# Nanobody changes against a RelE/StbE family toxin

The target is a bacterial type II toxin-antitoxin system mRNA interferase toxin of the RelE/StbE family.

Target sequence: MKLKINPQVYDDLVDIKASIAEDSPEQAVKVVAKILSDMERLVDFPESGNKLSNKIRFEVKYRYIITYSYASVYYVEDDSVIVTTVLHLARDFSAIKFED

Starting nanobody, numbered sequentially: QVQLVESGGGLVQAGGSLRLSCAASGRTSSIIRMGWFRQAPGKEREFVAAIRLSSGSTYYADSVKGRFTISRDNAKNTVYLQMNSLKPEDTAVYYCAASSLFGGFSTYEEEYAYWGQGTQVTVSS

Here is the predicted structure of the unmutated complex.
Amino acid sequence: MKLKINPQVYDDLVDIKASIAEDSPEQAVKVVAKILSDMERLVDFPESGNKLSNKIRFEVKYRYIITYSYASVYYVEDDSVIVTTVLHLARDFSAIKFED
Amino acid sequence: QVQLVESGGGLVQAGGSLRLSCAASGRTSSIIRMGWFRQAPGKEREFVAAIRLSSGSTYYADSVKGRFTISRDNAKNTVYLQMNSLKPEDTAVYYCAASSLFGGFSTYEEEYAYWGQGTQVTVSS
Repeated sequence: MKLKINPQVYDDLVDIKASIAEDSPEQAVKVVAKILSDMERLVDFPESGNKLSNKIRFEVKYRYIITYSYASVYYVEDDSVIVTTVLHLARDFSAIKFED
Repeated sequence: QVQLVESGGGLVQAGGSLRLSCAASGRTSSIIRMGWFRQAPGKEREFVAAIRLSSGSTYYADSVKGRFTISRDNAKNTVYLQMNSLKPEDTAVYYCAASSLFGGFSTYEEEYAYWGQGTQVTVSS
């Protein structure tokens, strides 16, 4: 099982890190590191995330895991776990345009 | 607190071009995305385009894709909407909007916390 992180995820992490770093650069590094660490665990436990379709009427393939106040949205395709975005849990997930 | 001010609206012939600007002031470091919505008389406000300020990535409504281009100048805290090949159905009040929410694009106006007062665009046939 391989982990593939779509390029827009890195933009999400940069934005998250910058926002937290305004108050605590140390906490910003810790949060981003934990998000990335939780993504890596999906290689071993690809079905451990909650189904996104259980939360909203959406494509069945998407799942998410929660790290602090953030959700990492992913799906499994062939022999890969593909992470597509990181977003805040307070967002309306039905409003998000998920792009591969 | 963020304030958005649009400019560049006006009257233009069908097939013509117009460039809108939106300047952000206040706590602009919290803004993740800026975009444009429009409202024609008697219709609901609809999404036009948005840009992610950190990366410059963009998202367009199908009705404007290929004709409109959104861009940013982070040094001036300003986004632009270049509108080409304008049609009478593009006539509307255009609103600048901003979101501080992390993650992907949204076409829902509820996802945007900050709004300008709007600028009129009129495309004559």

All structures here are computer models, and all binding effects are predicted from them rather than measured.

## G103S

Problem: G103, in the binder's CDR3, lies in faint contact with target D12, T85, V86, L87 and R91. What happens with serine here?

Solution: The variant ranks far lower and has no reliable pose. This spot probably needs glycine's small size or backbone freedom.

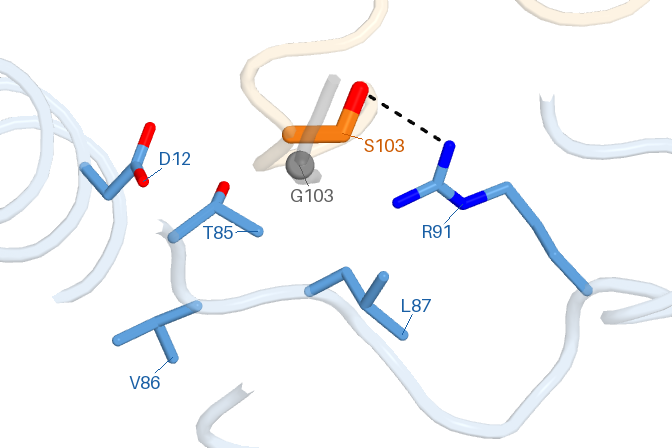
G103S near target D12, T85, V86, L87 and R91, with the old side chain gray, the new one orange and target residues blue. These views use one predicted model apiece and draw its polar contacts as dashes; some don't hold up in repeat predictions, and the text doesn't count them.

## E111D

Problem: CDR3's E111 forms a salt bridge with target R91 and rests against target A95. Can aspartate substitute?

Solution: Computed binding goes down sharply, and the binder's placement becomes uncertain. Aspartate keeps the charge but may be too short to reach the arginine.

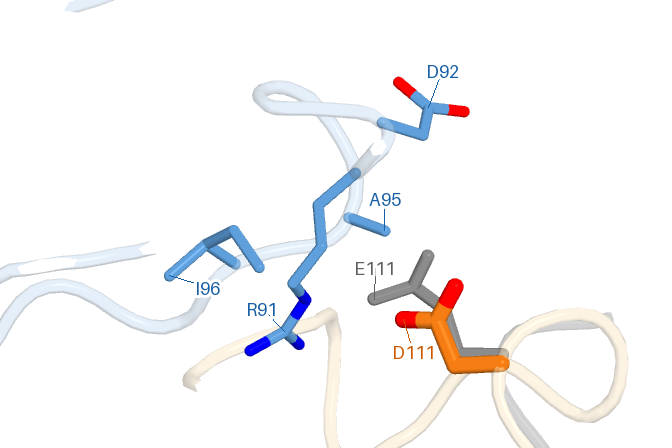
E111D laid onto the earlier pose, near target R91, D92, A95 and I96.

## R52Y

Problem: CDR2's R52 lies against target D11 and D12, and forms salt bridges with D12 and D15 on the same helix. How does tyrosine compare?

Solution: It is far superior by the score, and the variant becomes the working design. Y52 hydrogen-bonds to target Q8 and leans on Q8 and D11. The pose shifts: binder S57 and Y59 gain hydrogen bonds to target D11, and Y59 another to the Q8 backbone. Binder R33 no longer sits near the like-charged target R91, while contacts from S29 to target E22 and Y59 to target K97 disappear. The new fit apparently outweighs the lost salt bridges.

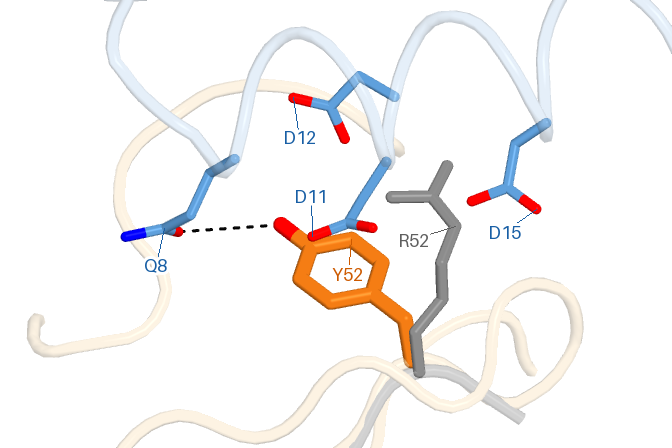
R52Y with target Q8, D11, D12 and D15, the old binder laid onto the new pose.

## F105Y

Problem: CDR3's F105 nestles against target T84, K97 and F98. What does adding a hydroxyl do?

Solution: The change is predicted to be advantageous and joins the working design. Y105 keeps those contacts, reaches target T85 and hydrogen-bonds to T84. Tyrosine likely suits a site where a ring meets polar strand residues.

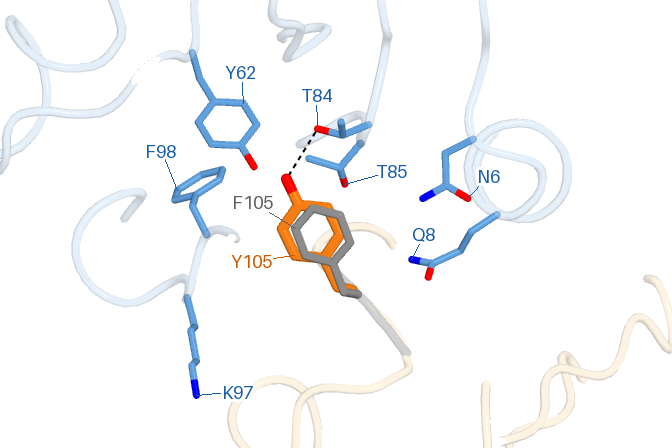
F105Y among target T84, T85, K97 and F98.

## G103Q

Problem: The backbone of binder G103 now hydrogen-bonds to target D12. How does glutamine fare?

Solution: This variant ranks far lower, with no dependable pose. Together with serine, it suggests that the loop has no room for a side chain here.

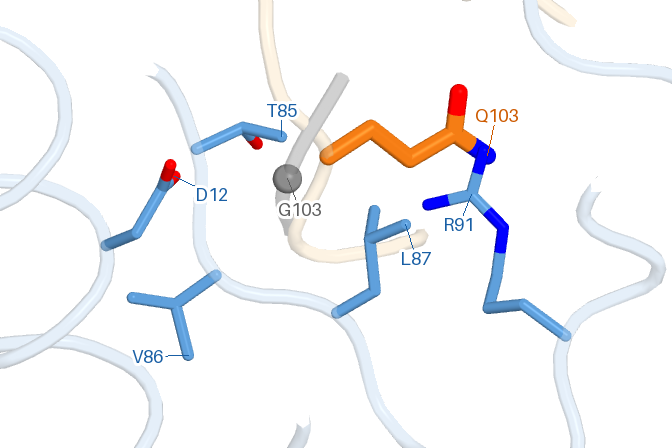
G103Q laid onto the earlier pose, near target D12, T85, V86, L87 and R91.

## S55V, S57D and Y59L

Problem: CDR2's S55, S57 and Y59 all hydrogen-bond to target D11. Y59 also touches target Q8 and bonds to its backbone. What follows from replacing all three?

Solution: The combination is predicted to be severely damaging, and no convincing pose emerges. The hydroxyls are gone, and D57 could repel target D11, but no single change can be blamed.

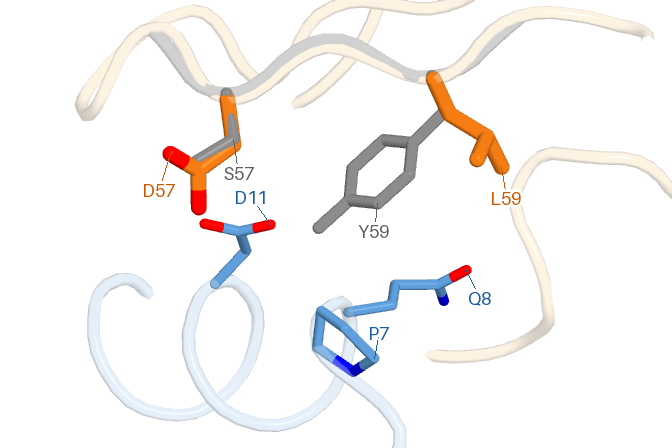
Y59L and S57D laid onto the earlier pose, near target P7, Q8 and D11.

## L101R

Problem: CDR3's L101 rests against target R91. What is the effect of arginine?

Solution: Computed binding drops steeply, leaving the pose uncertain. Placing a positive charge beside the target's arginine is a plausible cause.

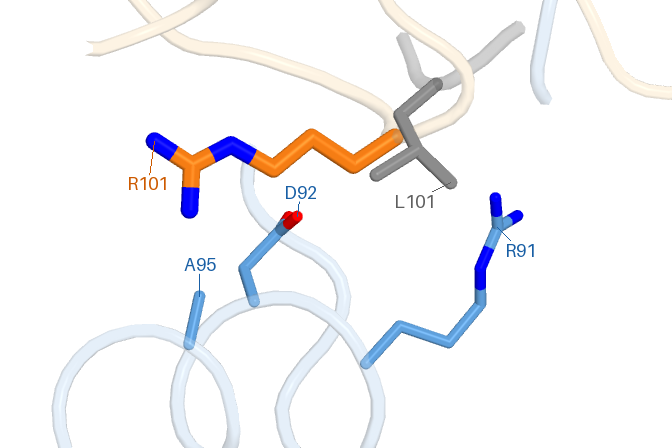
L101R near target R91, D92 and A95.

## Y52R, Y105F and Y108S

Problem: Binder Y52 hydrogen-bonds to target Q8 and D12, Y105 bonds to target T84, and CDR3's Y108 lies against target K97. How does replacing these tyrosines together turn out?

Solution: The variant is far inferior by the score. R52 regains salt bridges to target D12 and D15, F105 makes a backbone hydrogen bond with target K97, and S108 only grazes target A95. The pose shifts, binder S55 and S57 release target D11, and binder R33 again approaches target R91. Undoing two earlier gains probably explains much of the loss.

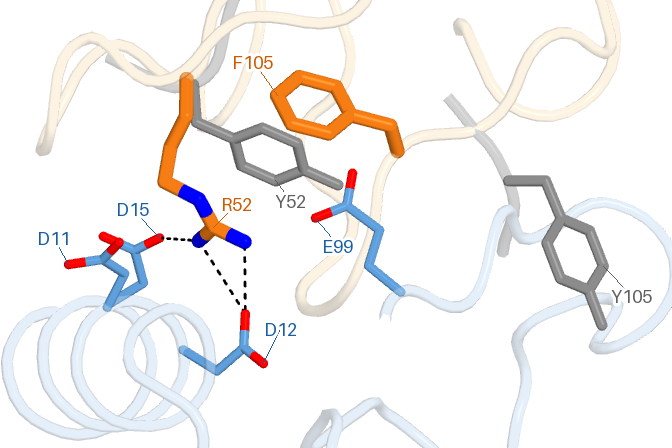
Y105F and Y52R with target D11, D12, D15 and E99, the old binder laid onto the new pose.

## I32V, S54R and S106L

Problem: CDR1's I32 touches target D15, CDR2's S54 brushes target V14 and D15, and CDR3's S106 hydrogen-bonds to target Q8. What do these changes do together?

Solution: Computed binding goes up, and all three enter the working design. V32 still touches target D15. R54 forms a salt bridge with D15 and lies along target V14 and A18. L106 keeps a backbone hydrogen bond to target Q8 and rests against it. Binder Y59 and G103 gain hydrogen bonds to the target's P7 backbone and R91, respectively. Fuller coverage of the helix may help, though credit cannot be divided.

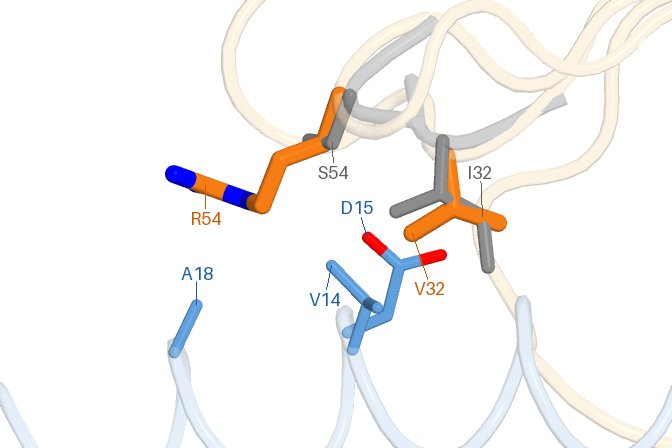
S54R and I32V beside target V14, D15 and A18.

## L101F

Problem: Binder L101 still leans on target R91. How does phenylalanine compare?

Solution: The variant ranks about level, so the working design keeps leucine. F101 makes the same contact, suggesting that either uncharged, hydrophobic side chain can serve.

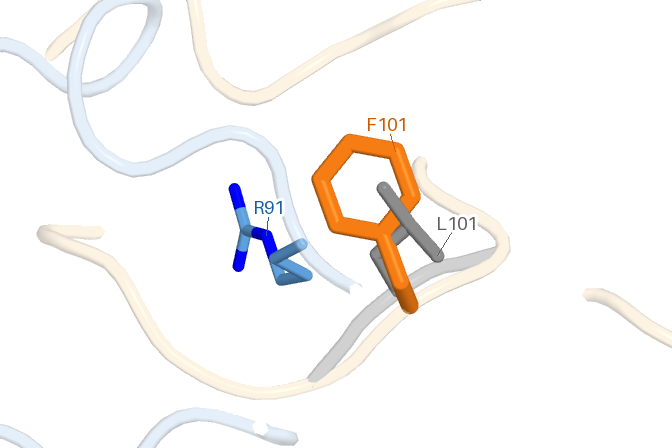
L101F beside target R91.

## Y52R, F102P and Y108S

Problem: Binder Y52 grips target Q8, D11 and D12, and Y108 touches target K97 and E99. CDR3's F102 sits among target D12, I16, Y70, L87 and H88. What happens when all three change?

Solution: The result ranks far lower. R52 forms salt bridges with target D11, D12 and D15, while binder R54 loses its bridge to D15. P102 touches target D15 and I16 but leaves Y70, L87 and H88, and S108 retains only faint contacts. Losing the aromatic rings at 52 and 102 may matter more than the new charge pairs.

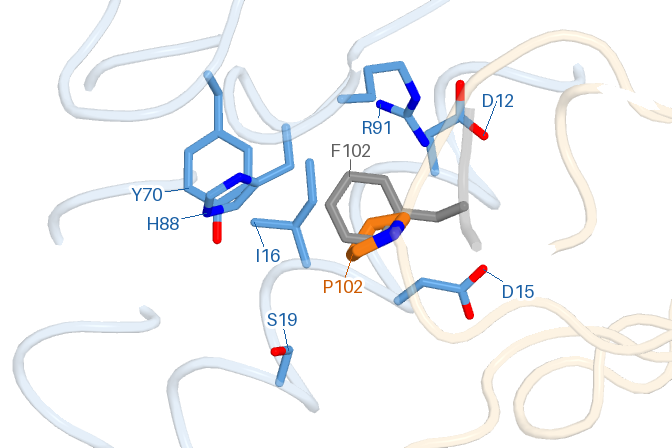
F102P among target D12, D15, I16, Y70, H88 and R91.

## Y108S

Problem: Binder Y108 lies against target K97 and E99. What does serine do on its own?

Solution: It is predicted to be tolerated, and the working design stays as it is. S108 merely brushes target K97, while binder Y105 gains contact with target I96 and F102 loses target H88. The ring at 108 seems dispensable, pointing to the accompanying changes in the earlier combinations.

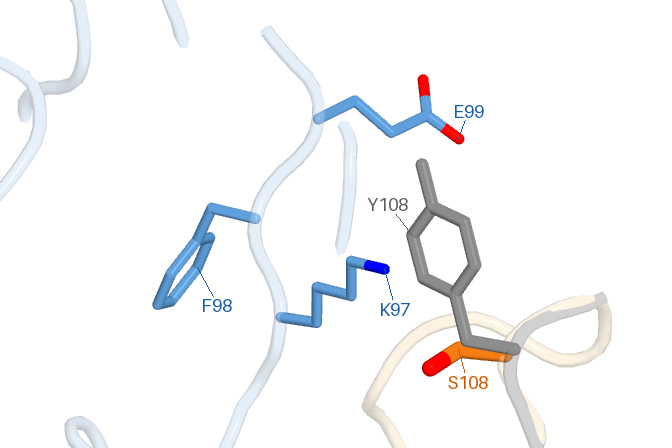
Y108S near target K97, F98 and E99.

## Y59P

Problem: Binder Y59 hydrogen-bonds to target D11 and the backbone of target P7 and Q8. What is the effect of proline?

Solution: Computed binding hardly moves, and tyrosine stays. P59 makes no lasting target contact, so the contacts do not explain this result. It hints that the serine changes mattered more in the earlier CDR2 combination.

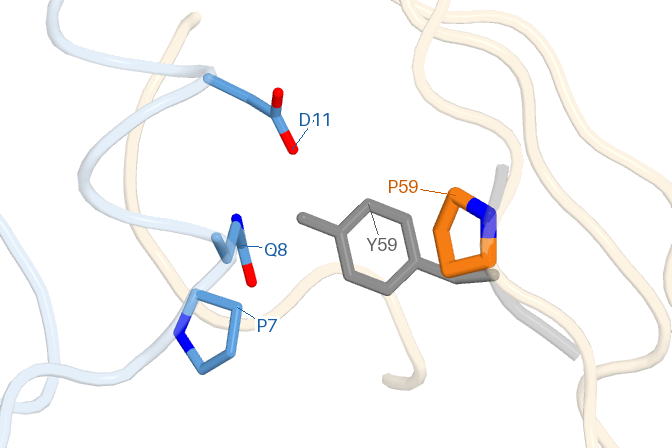
Y59P near target P7, Q8 and D11.

## F102Y, Y108K and E110A

Problem: Binder F102 sits between the target's helix and strand residues, Y108 touches target K97 and E99, and CDR3's E110 grazes K97. How does this combination fare?

Solution: It is about equal by the score and is not carried forward. Y102 keeps target D12, I16 and Y70 and adds D15, but loses L87 and H88. K108 forms a salt bridge with target E99, and A110 makes only faint contact. Binder R33 gains a bridge to target D12, while G103 loses its bond to target R91. Gains and losses may cancel.

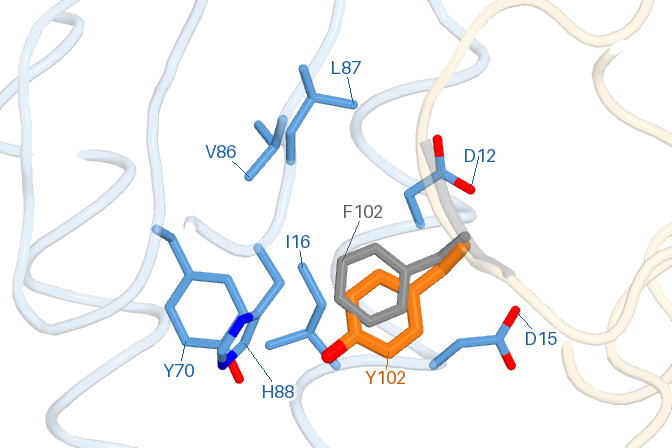
F102Y among target D12, D15, I16, Y70, L87 and H88.

## F102W, G103S and G104S

Problem: Beside binder F102, which contacts target I16 and Y70, the G103 backbone hydrogen-bonds to target D12 and R91, and the G104 backbone to target Q8 and T85. What comes of enlarging all three?

Solution: The variant is predicted to be highly damaging, with no trustworthy pose. Crowding is likely. G103S alone was harmful in the starting design, so the other changes cannot be judged separately.

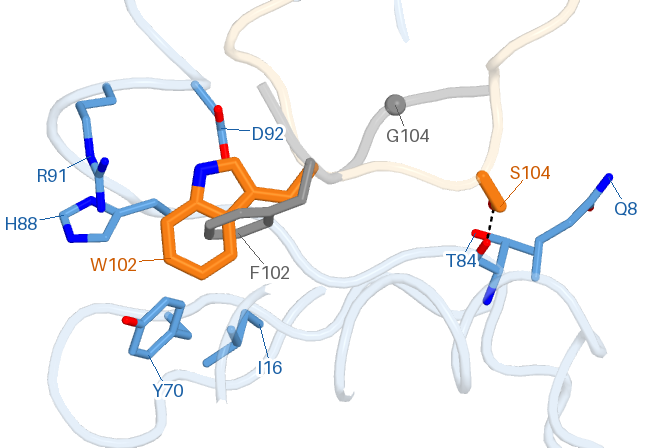
F102W and G104S near target Q8, I16, Y70, T84, H88 and R91.

## R54I

Problem: Binder R54 lies along target V14 and A18 and pairs with target D15. How does isoleucine compare?

Solution: The ranking is essentially unchanged, and arginine remains. I54 keeps only the contact with target V14. Hydrophobic contact may be enough here without the salt bridge.

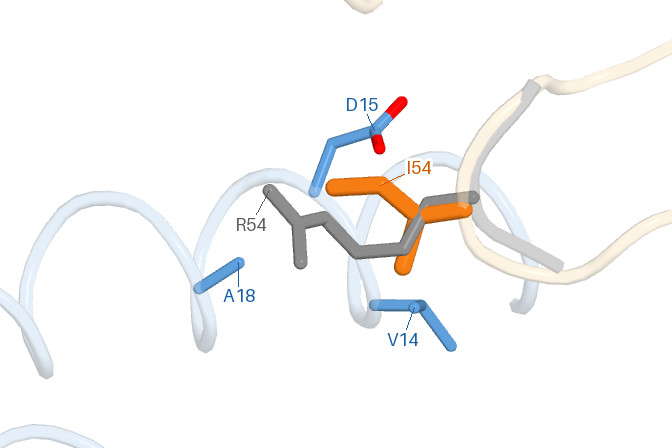
R54I beside target V14, D15 and A18.

## E110S

Problem: Binder E110 makes glancing contact with target K97. What does serine do?

Solution: The change is predicted to be neutral and is not kept. S110 touches K97 just as lightly, so this position probably contributes little.

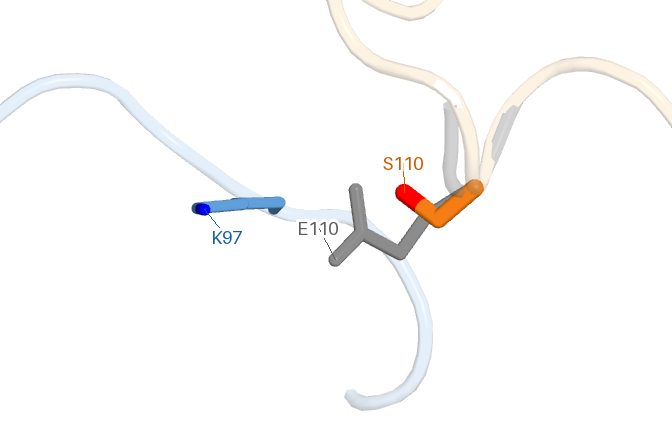
E110S near target K97.

## What the predictions favor

The best design carries I32V, R52Y, S54R, F105Y and S106L. It ranks far higher than the start, and its interface is modelled with confidence.

Final nanobody: QVQLVESGGGLVQAGGSLRLSCAASGRTSSIVRMGWFRQAPGKEREFVAAIYLRSGSTYYADSVKGRFTISRDNAKNTVYLQMNSLKPEDTAVYYCAASSLFGGYLTYEEEYAYWGQGTQVTVSS

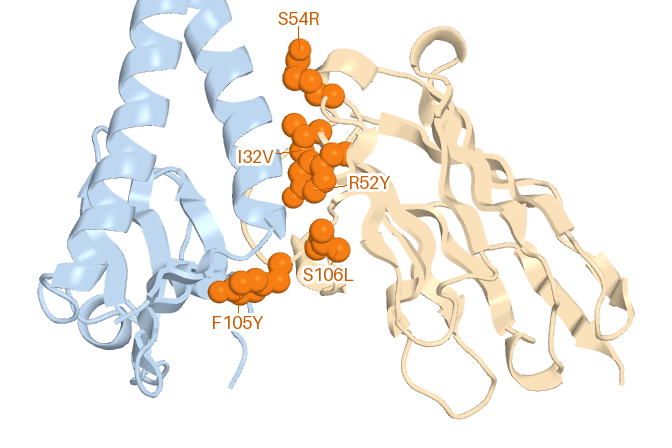
The final complex, with the target pale blue, the binder pale orange and side chains that differ from the start as orange spheres.

Along the target's helix, the predictions favor tyrosine at binder position 52, against Q8, D11 and D12. Small hydroxyl side chains at 55 and 57 appear to suit target D11, though they were only changed as part of a group. Position 54 accepts arginine or isoleucine beside target V14.

In CDR3, they favor a hydrophobic residue at 101 and glutamate at 111, both beside target R91. Phenylalanine or perhaps tyrosine at 102 sits against target I16 and Y70. Glycine at 103, and probably 104, lets the backbone bond directly to the target, and tyrosine at 105 reaches target T84. Binder positions 59, 108 and 110 look more permissive.

The changes to avoid are a side chain at 103, arginine at 101, the shorter aspartate at 111, and arginine at 52, however attractive its salt bridges appear.